# Substitutions in a minibinder against a PKD domain-containing protein

The target was a PKD domain-containing protein.

Target sequence: MIGASKTQSVNSGLVTPIYTVSISPGFIEVFSDNGSSTSPFANSSVNNGVGPYEYLWTITGSDISIVTSTDSRTRFSASGFNSIYSEVATLTVTDKGNGDAQTSKNITVSFDFESGA

Starting minibinder: MSLKELEREIKKMPYRELLRAAQKFNDEIYELKEENPDDPEFQKFVEELMAYFEENVHDPLLEVKKELKKQ

Modelled complex:
Amino acid sequence: MIGASKTQSVNSGLVTPIYTVSISPGFIEVFSDNGSSTSPFANSSVNNGVGPYEYLWTITGSDISIVTSTDSRTRFSASGFNSIYSEVATLTVTDKGNGDAQTSKNITVSFDFESGA
Amino acid sequence: MSLKELEREIKKMPYRELLRAAQKFNDEIYELKEENPDDPEFQKFVEELMAYFEENVHDPLLEVKKELKKQ
């Protein structure tokens, strides 16, 4: 029993196919009048994973907010006045069925409050 | 409409209109996947369609955006 727990076979998740994560769309840009605005969804897709999955969205700046940071999809929101924000959102997926293996992917999210809606 | 005809119409649209349409398409199609949770073949078809759309519409849109920034 102990050996099986410590020294699983060569394919104990370490040599299984690497699962991939994609985000659709590959970038988000919102054109808005001054004020508050909310983006379309960023949607995740996982290929060749085991599941279940855990999701975490993070973002590089402080001008754009993540609406549902632990869901497989999220909108973003921002408020602005004659300004343009552009930040990088990162999704980290944890494959709970594959030893908590993690894969990350990012997209650029932009809110343009200068050009109008 | 054929794929070639769709490509021609896409090239005529202003960048902002096409971007809005593409983003709306992703939302609507993803929702169809969620509305049919017990049909894995349909869900796979939708994922393949979204991937096709990403490669043939959204990736070119990013290149258009980059070209617009150079001007």

Every structure described here, and every gain, loss or lack of change in binding, was computed rather than measured.

## Round 1: K44→Y

The binder's K44, on helix 2, made no steady contact with the target. With tyrosine in its place, predicted affinity decreased, and the starting design remained the parent. The variant could not be placed reliably on the target, and the contacts did not explain why this position mattered.

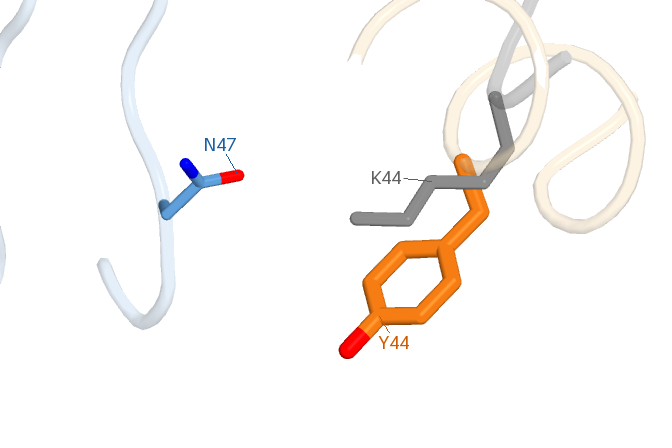
K44→Y is shown with target N47, with the old side chain in gray, the new one in orange and the target in blue. Dashes in these pictures mark polar contacts in a single prediction; only those that persist from model to model count as bonds in the text.

## Round 2: E31→L

On helix 1 of the binder, E31 only grazed target R73. Leucine left predicted binding essentially unchanged and was not kept. L31 had no steady partner, although binder R20 gained a hydrogen bond to the backbone of target A117, and binder D27 a salt bridge to target R75. The glutamate apparently contributed little in this parent.

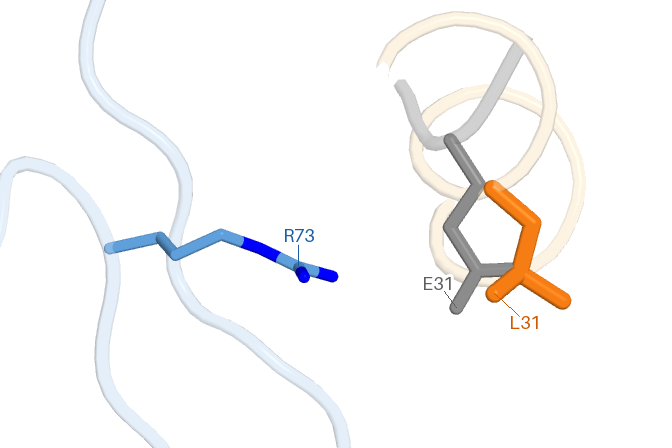
E31→L is shown with target R73.

## Round 3: L19→S

L19, on binder helix 1, rested against target F27 and E29. The serine variant was predicted to bind more weakly and was set aside. No dependable binding arrangement emerged, but a likely explanation was that serine was too short to cover the phenylalanine ring and the neighbouring glutamate.

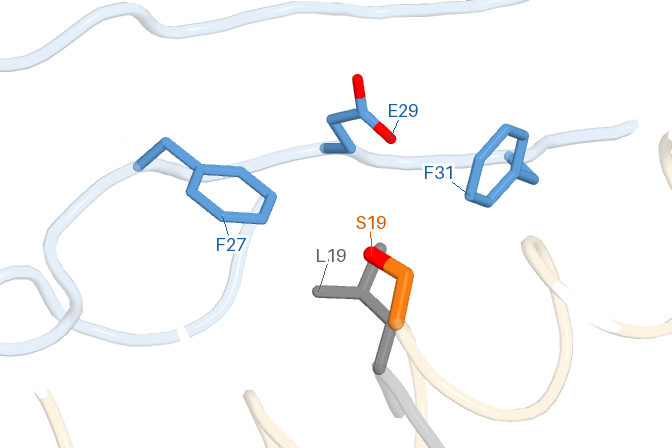
L19→S is shown with target F27, E29 and F31.

## Round 4: R16→A

The binder's R16, on helix 1, lay against target F31 and hydrogen-bonded to the backbone of target G116 and A117. Computed binding went down with alanine, so arginine stayed. The variant's placement was uncertain. A methyl side chain cannot donate hydrogen bonds, and it probably also offered too little surface to the aromatic ring.

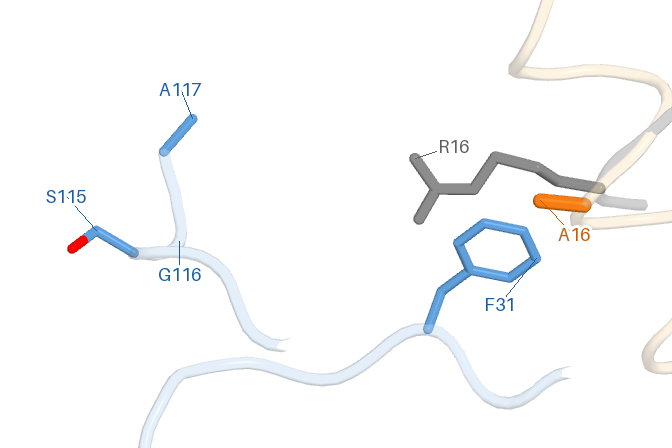
R16→A is shown with target F31, S115, G116 and A117.

## Round 5: E54→L

From binder helix 2, E54 met a target loop, touching P25 and hydrogen-bonding to the backbone of G26. Predicted affinity decreased sharply with leucine, and the parent was retained. The model found no convincing complex. Leucine could in principle sit against proline, but it would leave the backbone group without its polar partner, a plausible source of the loss.

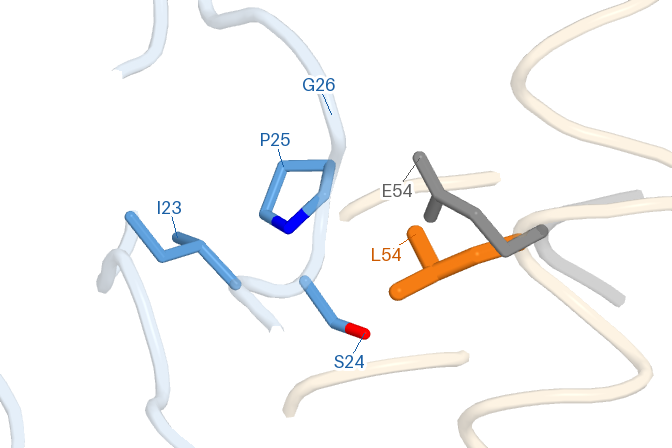
E54→L is laid onto the parent's pose, with target I23, S24, P25 and G26.

## Round 6: H58→F

H58, on binder helix 2, contacted target P25 and F27. With phenylalanine, the design was predicted to bind more tightly and became the parent. F58 kept both contacts, while binder M50 now met target N43 and binder E54 gained a hydrogen bond to target S24. A wholly nonpolar ring probably suited the proline and phenylalanine surfaces better than the polar imidazole had.

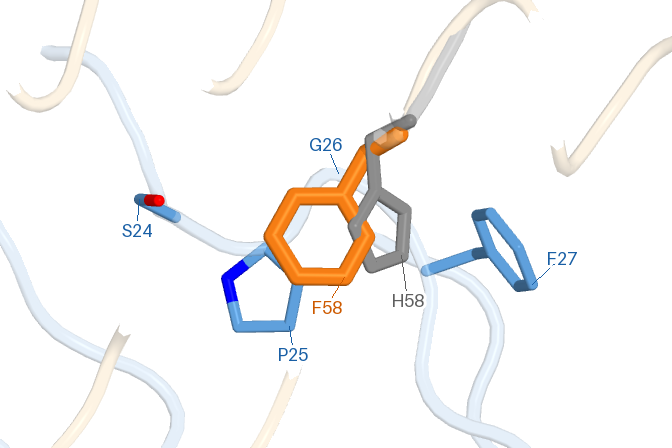
H58→F is shown with target S24, P25, G26 and F27.

## Round 7: R16→K/L19→R/E54→Q

Three binder residues changed together. R16 had engaged target F31, G116 and A117; L19 had covered target F27 and E29; and E54 had held target S24, P25 and G26. Predicted binding was greatly reduced, and the set was dropped.

K16 retained only the F31 contact. R19 touched F27 and hydrogen-bonded to its backbone but lost E29, and Q54 kept only the G26 bond. Binder F58 and L61 both lost target F27, while binder E9 came near the like-charged target E114. The loss may have reflected this general loosening, and could not be assigned to one substitution.

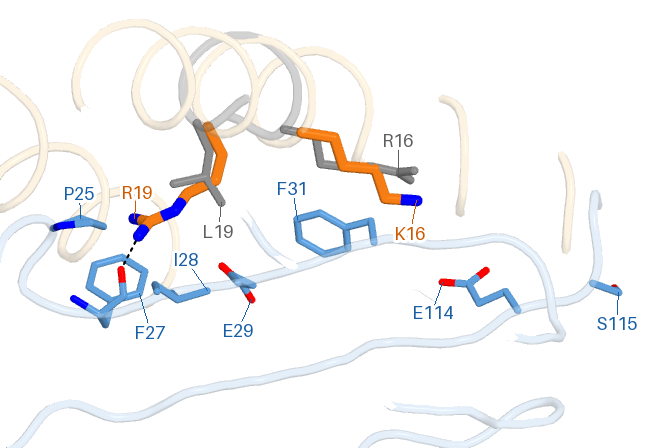
R16→K/L19→R is shown with target residues including F27, E29, F31 and E114.

## Round 8: D27→T/K44→E/L61→R

On binder helix 1, D27 touched target F41 and hydrogen-bonded to its backbone. On helix 2, K44 had no steady partner and L61 leaned on target F27. The triple variant scored far below the parent and was discarded. Its position on the target was unresolved. Threonine may have disrupted the backbone bond, or arginine may have brought unwelcome charge to a nonpolar contact, but neither was tested alone.

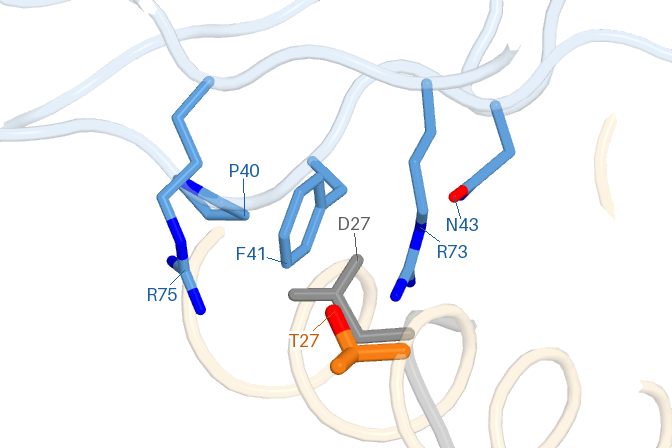
D27→T is laid onto the parent's pose, with target P40, F41, N43, R73 and R75.

## Round 9: R16→I/E31→Y/E54→K

In the parent, binder R16 reached target F31, G116 and A117, binder E31 brushed target R73, and binder E54 engaged target S24, P25 and G26. Computed binding went down steeply, leaving the parent in place. No trustworthy complex was obtained. Isoleucine could not reproduce arginine's hydrogen bonds, and lysine replaced an acceptor with a positively charged donor, so either could have contributed.

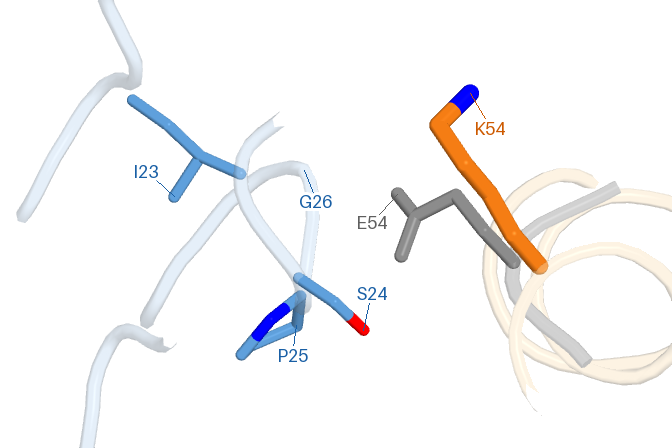
E54→K is laid onto the parent's pose, with target I23, S24, P25 and G26.

## Round 10: E54→Q

This round changed only binder E54, which touched target P25 and hydrogen-bonded to target S24 and the G26 backbone. Predicted affinity decreased, and glutamate was retained. Q54 preserved the P25 and G26 contacts but lost the S24 bond, while binder D27 gained a salt bridge to target R75. The loop seemed to prefer a carboxylate, with two accepting oxygens, to a neutral amide of similar size. The decrease was smaller than in round 7, suggesting that glutamine explained only part of that result.

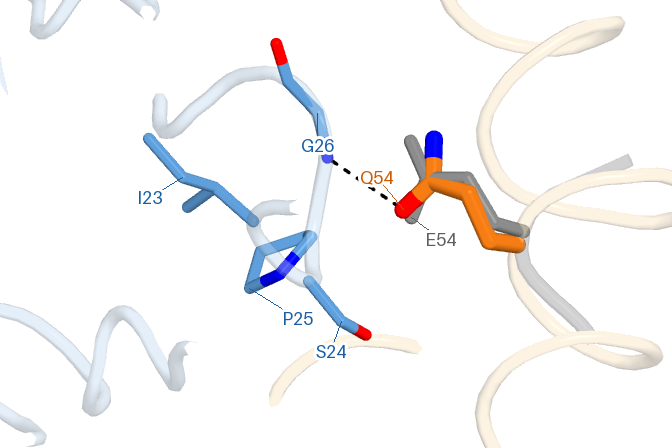
E54→Q is shown with target I23, S24, P25 and G26.

## Round 11: R16→M/Y30→Q/E31→Y

All three substitutions lay on binder helix 1. R16 had contacted target F31, G116 and A117; Y30 had lain against target N43 and R73 and hydrogen-bonded to target S72; and E31 had skimmed target R73. The variant was predicted to bind much more weakly and was not carried forward.

M16 kept only F31, Q30 kept only N43, and Y31 found no steady partner. Binder E54 also lost its bond to target S24, and binder L61 left target F27. The combined loss of hydrogen bonds and packing was the likely cause.

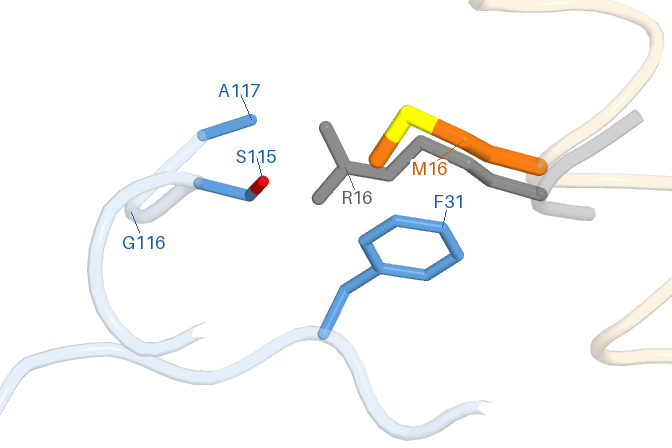
R16→M is shown with target F31, S115, G116 and A117.

## Round 12: R16→K/L19→R/L62→W

Binder R16 contacted target F31, G116 and A117, and binder L19 contacted target F27 and E29. From helix 2, binder L62 also touched F27. Predicted binding was improved, and all three substitutions entered the parent.

K16 stayed against F31 and hydrogen-bonded to the backbone of target S115 and G116. R19 kept both of leucine's contacts and added a hydrogen bond to the F27 backbone. Binder W62 and K65 lay against F27, whereas binder F58 and L61 lost it. The broad indole may have provided a better seat for that ring. Round 7 had shared the first two substitutions but also lacked E54, so the comparison did not isolate tryptophan's contribution.

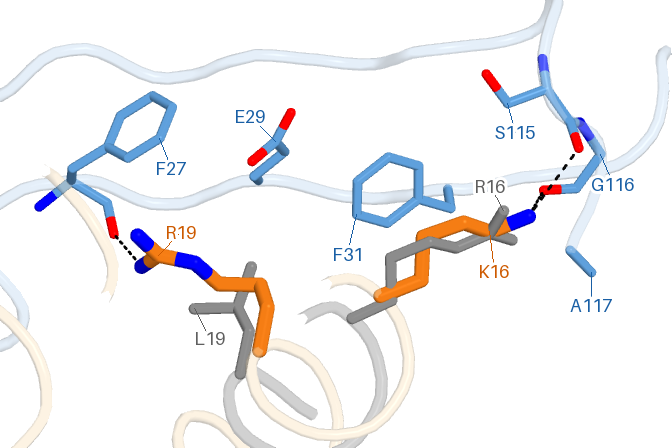
R16→K/L19→R is shown with target F27, E29, F31, S115, G116 and A117.

## Round 13: E47→F

E47, on binder helix 2, hydrogen-bonded to target S45. Phenylalanine brought a large decrease in predicted affinity and was rejected. The ring touched target S22, S45, V46 and N47, but the binder shifted. Although its N26 and Y30 gained contacts, its K16 lost the backbone bonds to target S115 and G116, and its R19 lost target E29. Accommodating the ring apparently disturbed the far end of the interface.

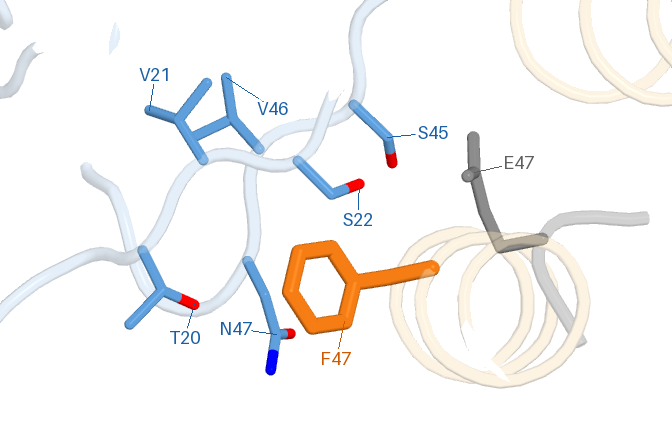
E47→F is shown with target residues including S22, S45, V46 and N47.

## Round 14: E7→K/M50→I/E54→Q

Binder E7, on helix 1, had no steady target contact. On helix 2, M50 lightly touched target S24 and N43, and E54 held target S24, P25 and G26. This combination scored well below the parent, which was retained.

Neither K7 nor I50 made steady contact, and Q54 only grazed the loop. Binder Y30 gained target S24, but binder K16 lost its bonds to target S115 and G116, and binder R19 no longer rested on target F27. Round 10 made glutamine a likely contributor, without clearing the other two substitutions.

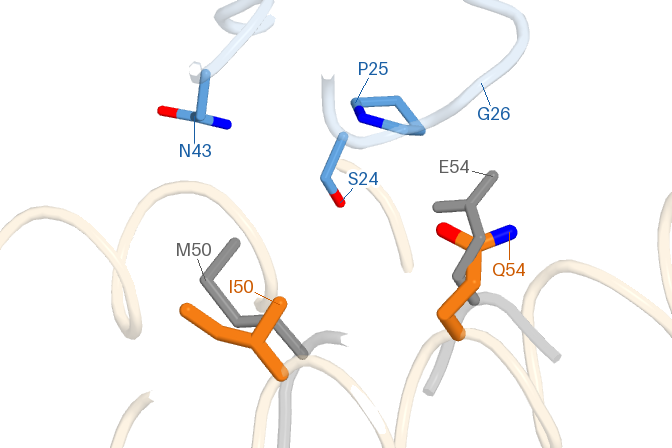
M50→I/E54→Q is shown with target S24, P25, G26 and N43.

## Round 15: K65→R

K65, on binder helix 2, lay against target F27 and E29 and formed a salt bridge with the latter. Computed binding went up with arginine, making this variant the parent. R65 preserved the same contacts, and binder N26 gained a hydrogen bond to the backbone of target S24. The flat guanidinium group may have fitted the ring and carboxylate better, although the unchanged local contacts could not establish that.

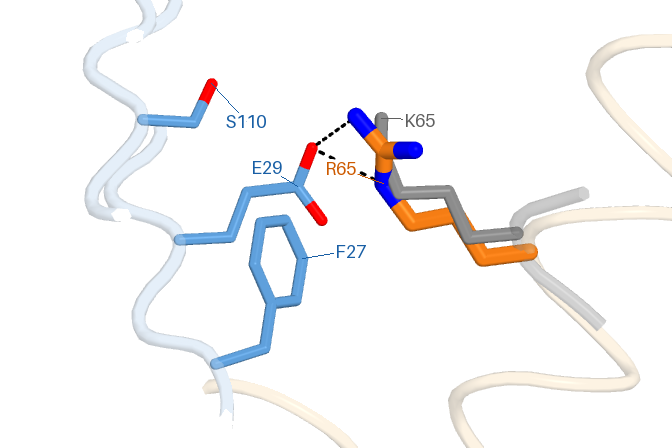
K65→R is shown with target F27, E29 and S110.

## Round 16: R20→I

The binder's R20, on helix 1, made only glancing contact with target F31 and A117. Predicted affinity stayed about level with isoleucine, which was not adopted. Binder I20 and R19 now rested on F31, and binder D27 met target P40. However, binder N26 lost its backbone bond to target S24, and D27 lost a salt bridge to target R73. The added packing may have offset the lost polar contacts.

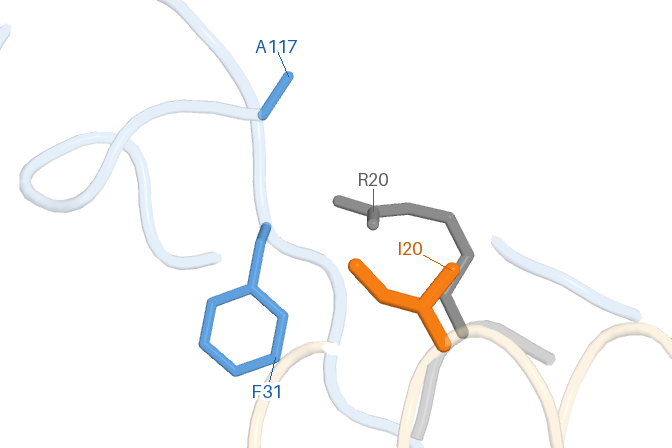
R20→I is shown with target F31 and A117.

## Round 17: K33→E

K33, on binder helix 1, just reached target S44. Reversing its charge greatly reduced predicted binding, so lysine stayed. The binder adopted a different pose, in which E33 touched target P40 and F41, hydrogen-bonded to the F41 backbone and formed a salt bridge with target R75. The new acid may have competed for the site held by binder D27, gaining local contacts at the expense of the overall fit.

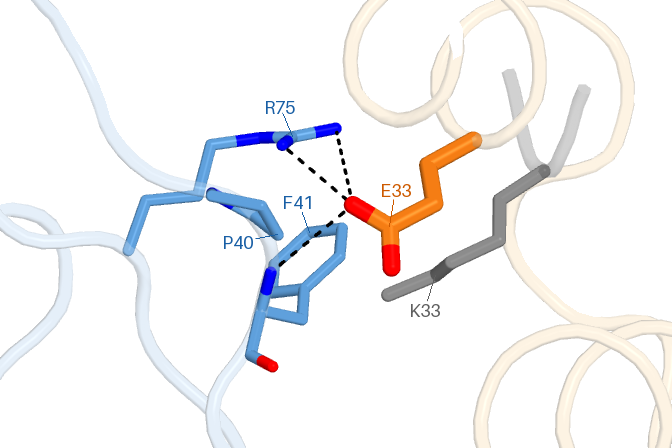
K33→E is shown with the parent laid onto the new pose, alongside target P40, F41 and R75.

## Round 18: K44→L

Binder K44, on helix 2, still had no steady target partner. Computed binding was about the same with leucine, and the parent was kept. L44 likewise made no lasting contact, though binder D27 gained one with target P40. This fitted a position outside the interface and left the tyrosine result of round 1 unexplained.

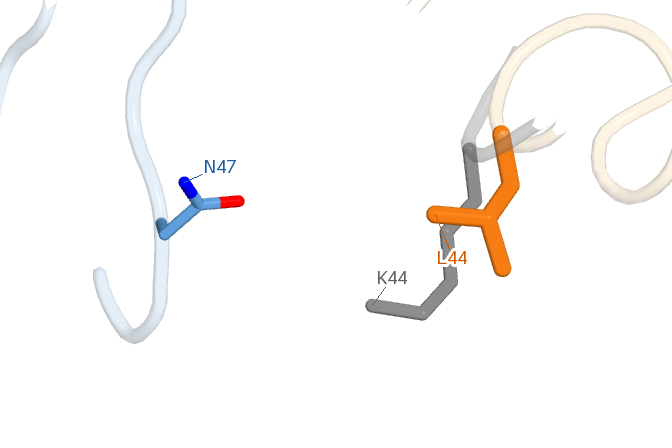
K44→L is shown with target N47.

## The best design

The best design came from round 15 and carried R16→K/L19→R/H58→F/L62→W/K65→R. It was predicted to bind far more tightly than the starting design, and its interface was modelled with confidence.

Final sequence: MSLKELEREIKKMPYKELRRAAQKFNDEIYELKEENPDDPEFQKFVEELMAYFEENVFDPLWEVRKELKKQ

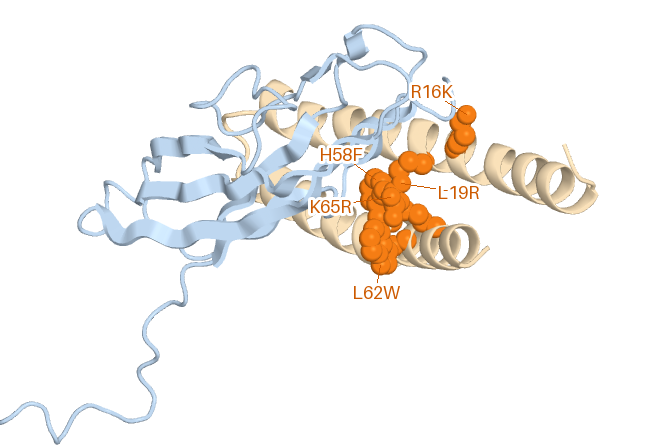
The whole final complex is shown with the target in pale blue, the binder in pale orange and the side chains that differ from the start as orange spheres.

## What the target wanted from a binder

Around target P25 and F27, the predictions favored aromatic binder residues: phenylalanine at 58 and, as part of a combination, tryptophan at 62. Target F27 and E29 also suited long, positively charged side chains, with arginine preferred to lysine at binder position 65 and accepted at 19 within that same combination. Position 16 called for a long donor, lysine or arginine, able to cross target F31 and reach the C-terminal backbone. At position 54, glutamate was favored for hydrogen bonding to target S24 and G26, and every variant that replaced it scored below its parent.

Other binder residues completed the modelled interface, though they were never varied alone. Y15 and Q23 hydrogen-bonded to target E29, D27 engaged target F41, N43 and R73, Y30 met target N43, S72 and R73, and E34 paired with target R73.

The predictions argued against short side chains at binder positions 16 and 19, a bulky ring in place of the E47 hydrogen bond to target S45, and an acid at 33. Leucine at 31 or 44 and isoleucine at 20 brought no clear benefit. New contacts were disfavored when they came with a displacement of the binder from its established pose.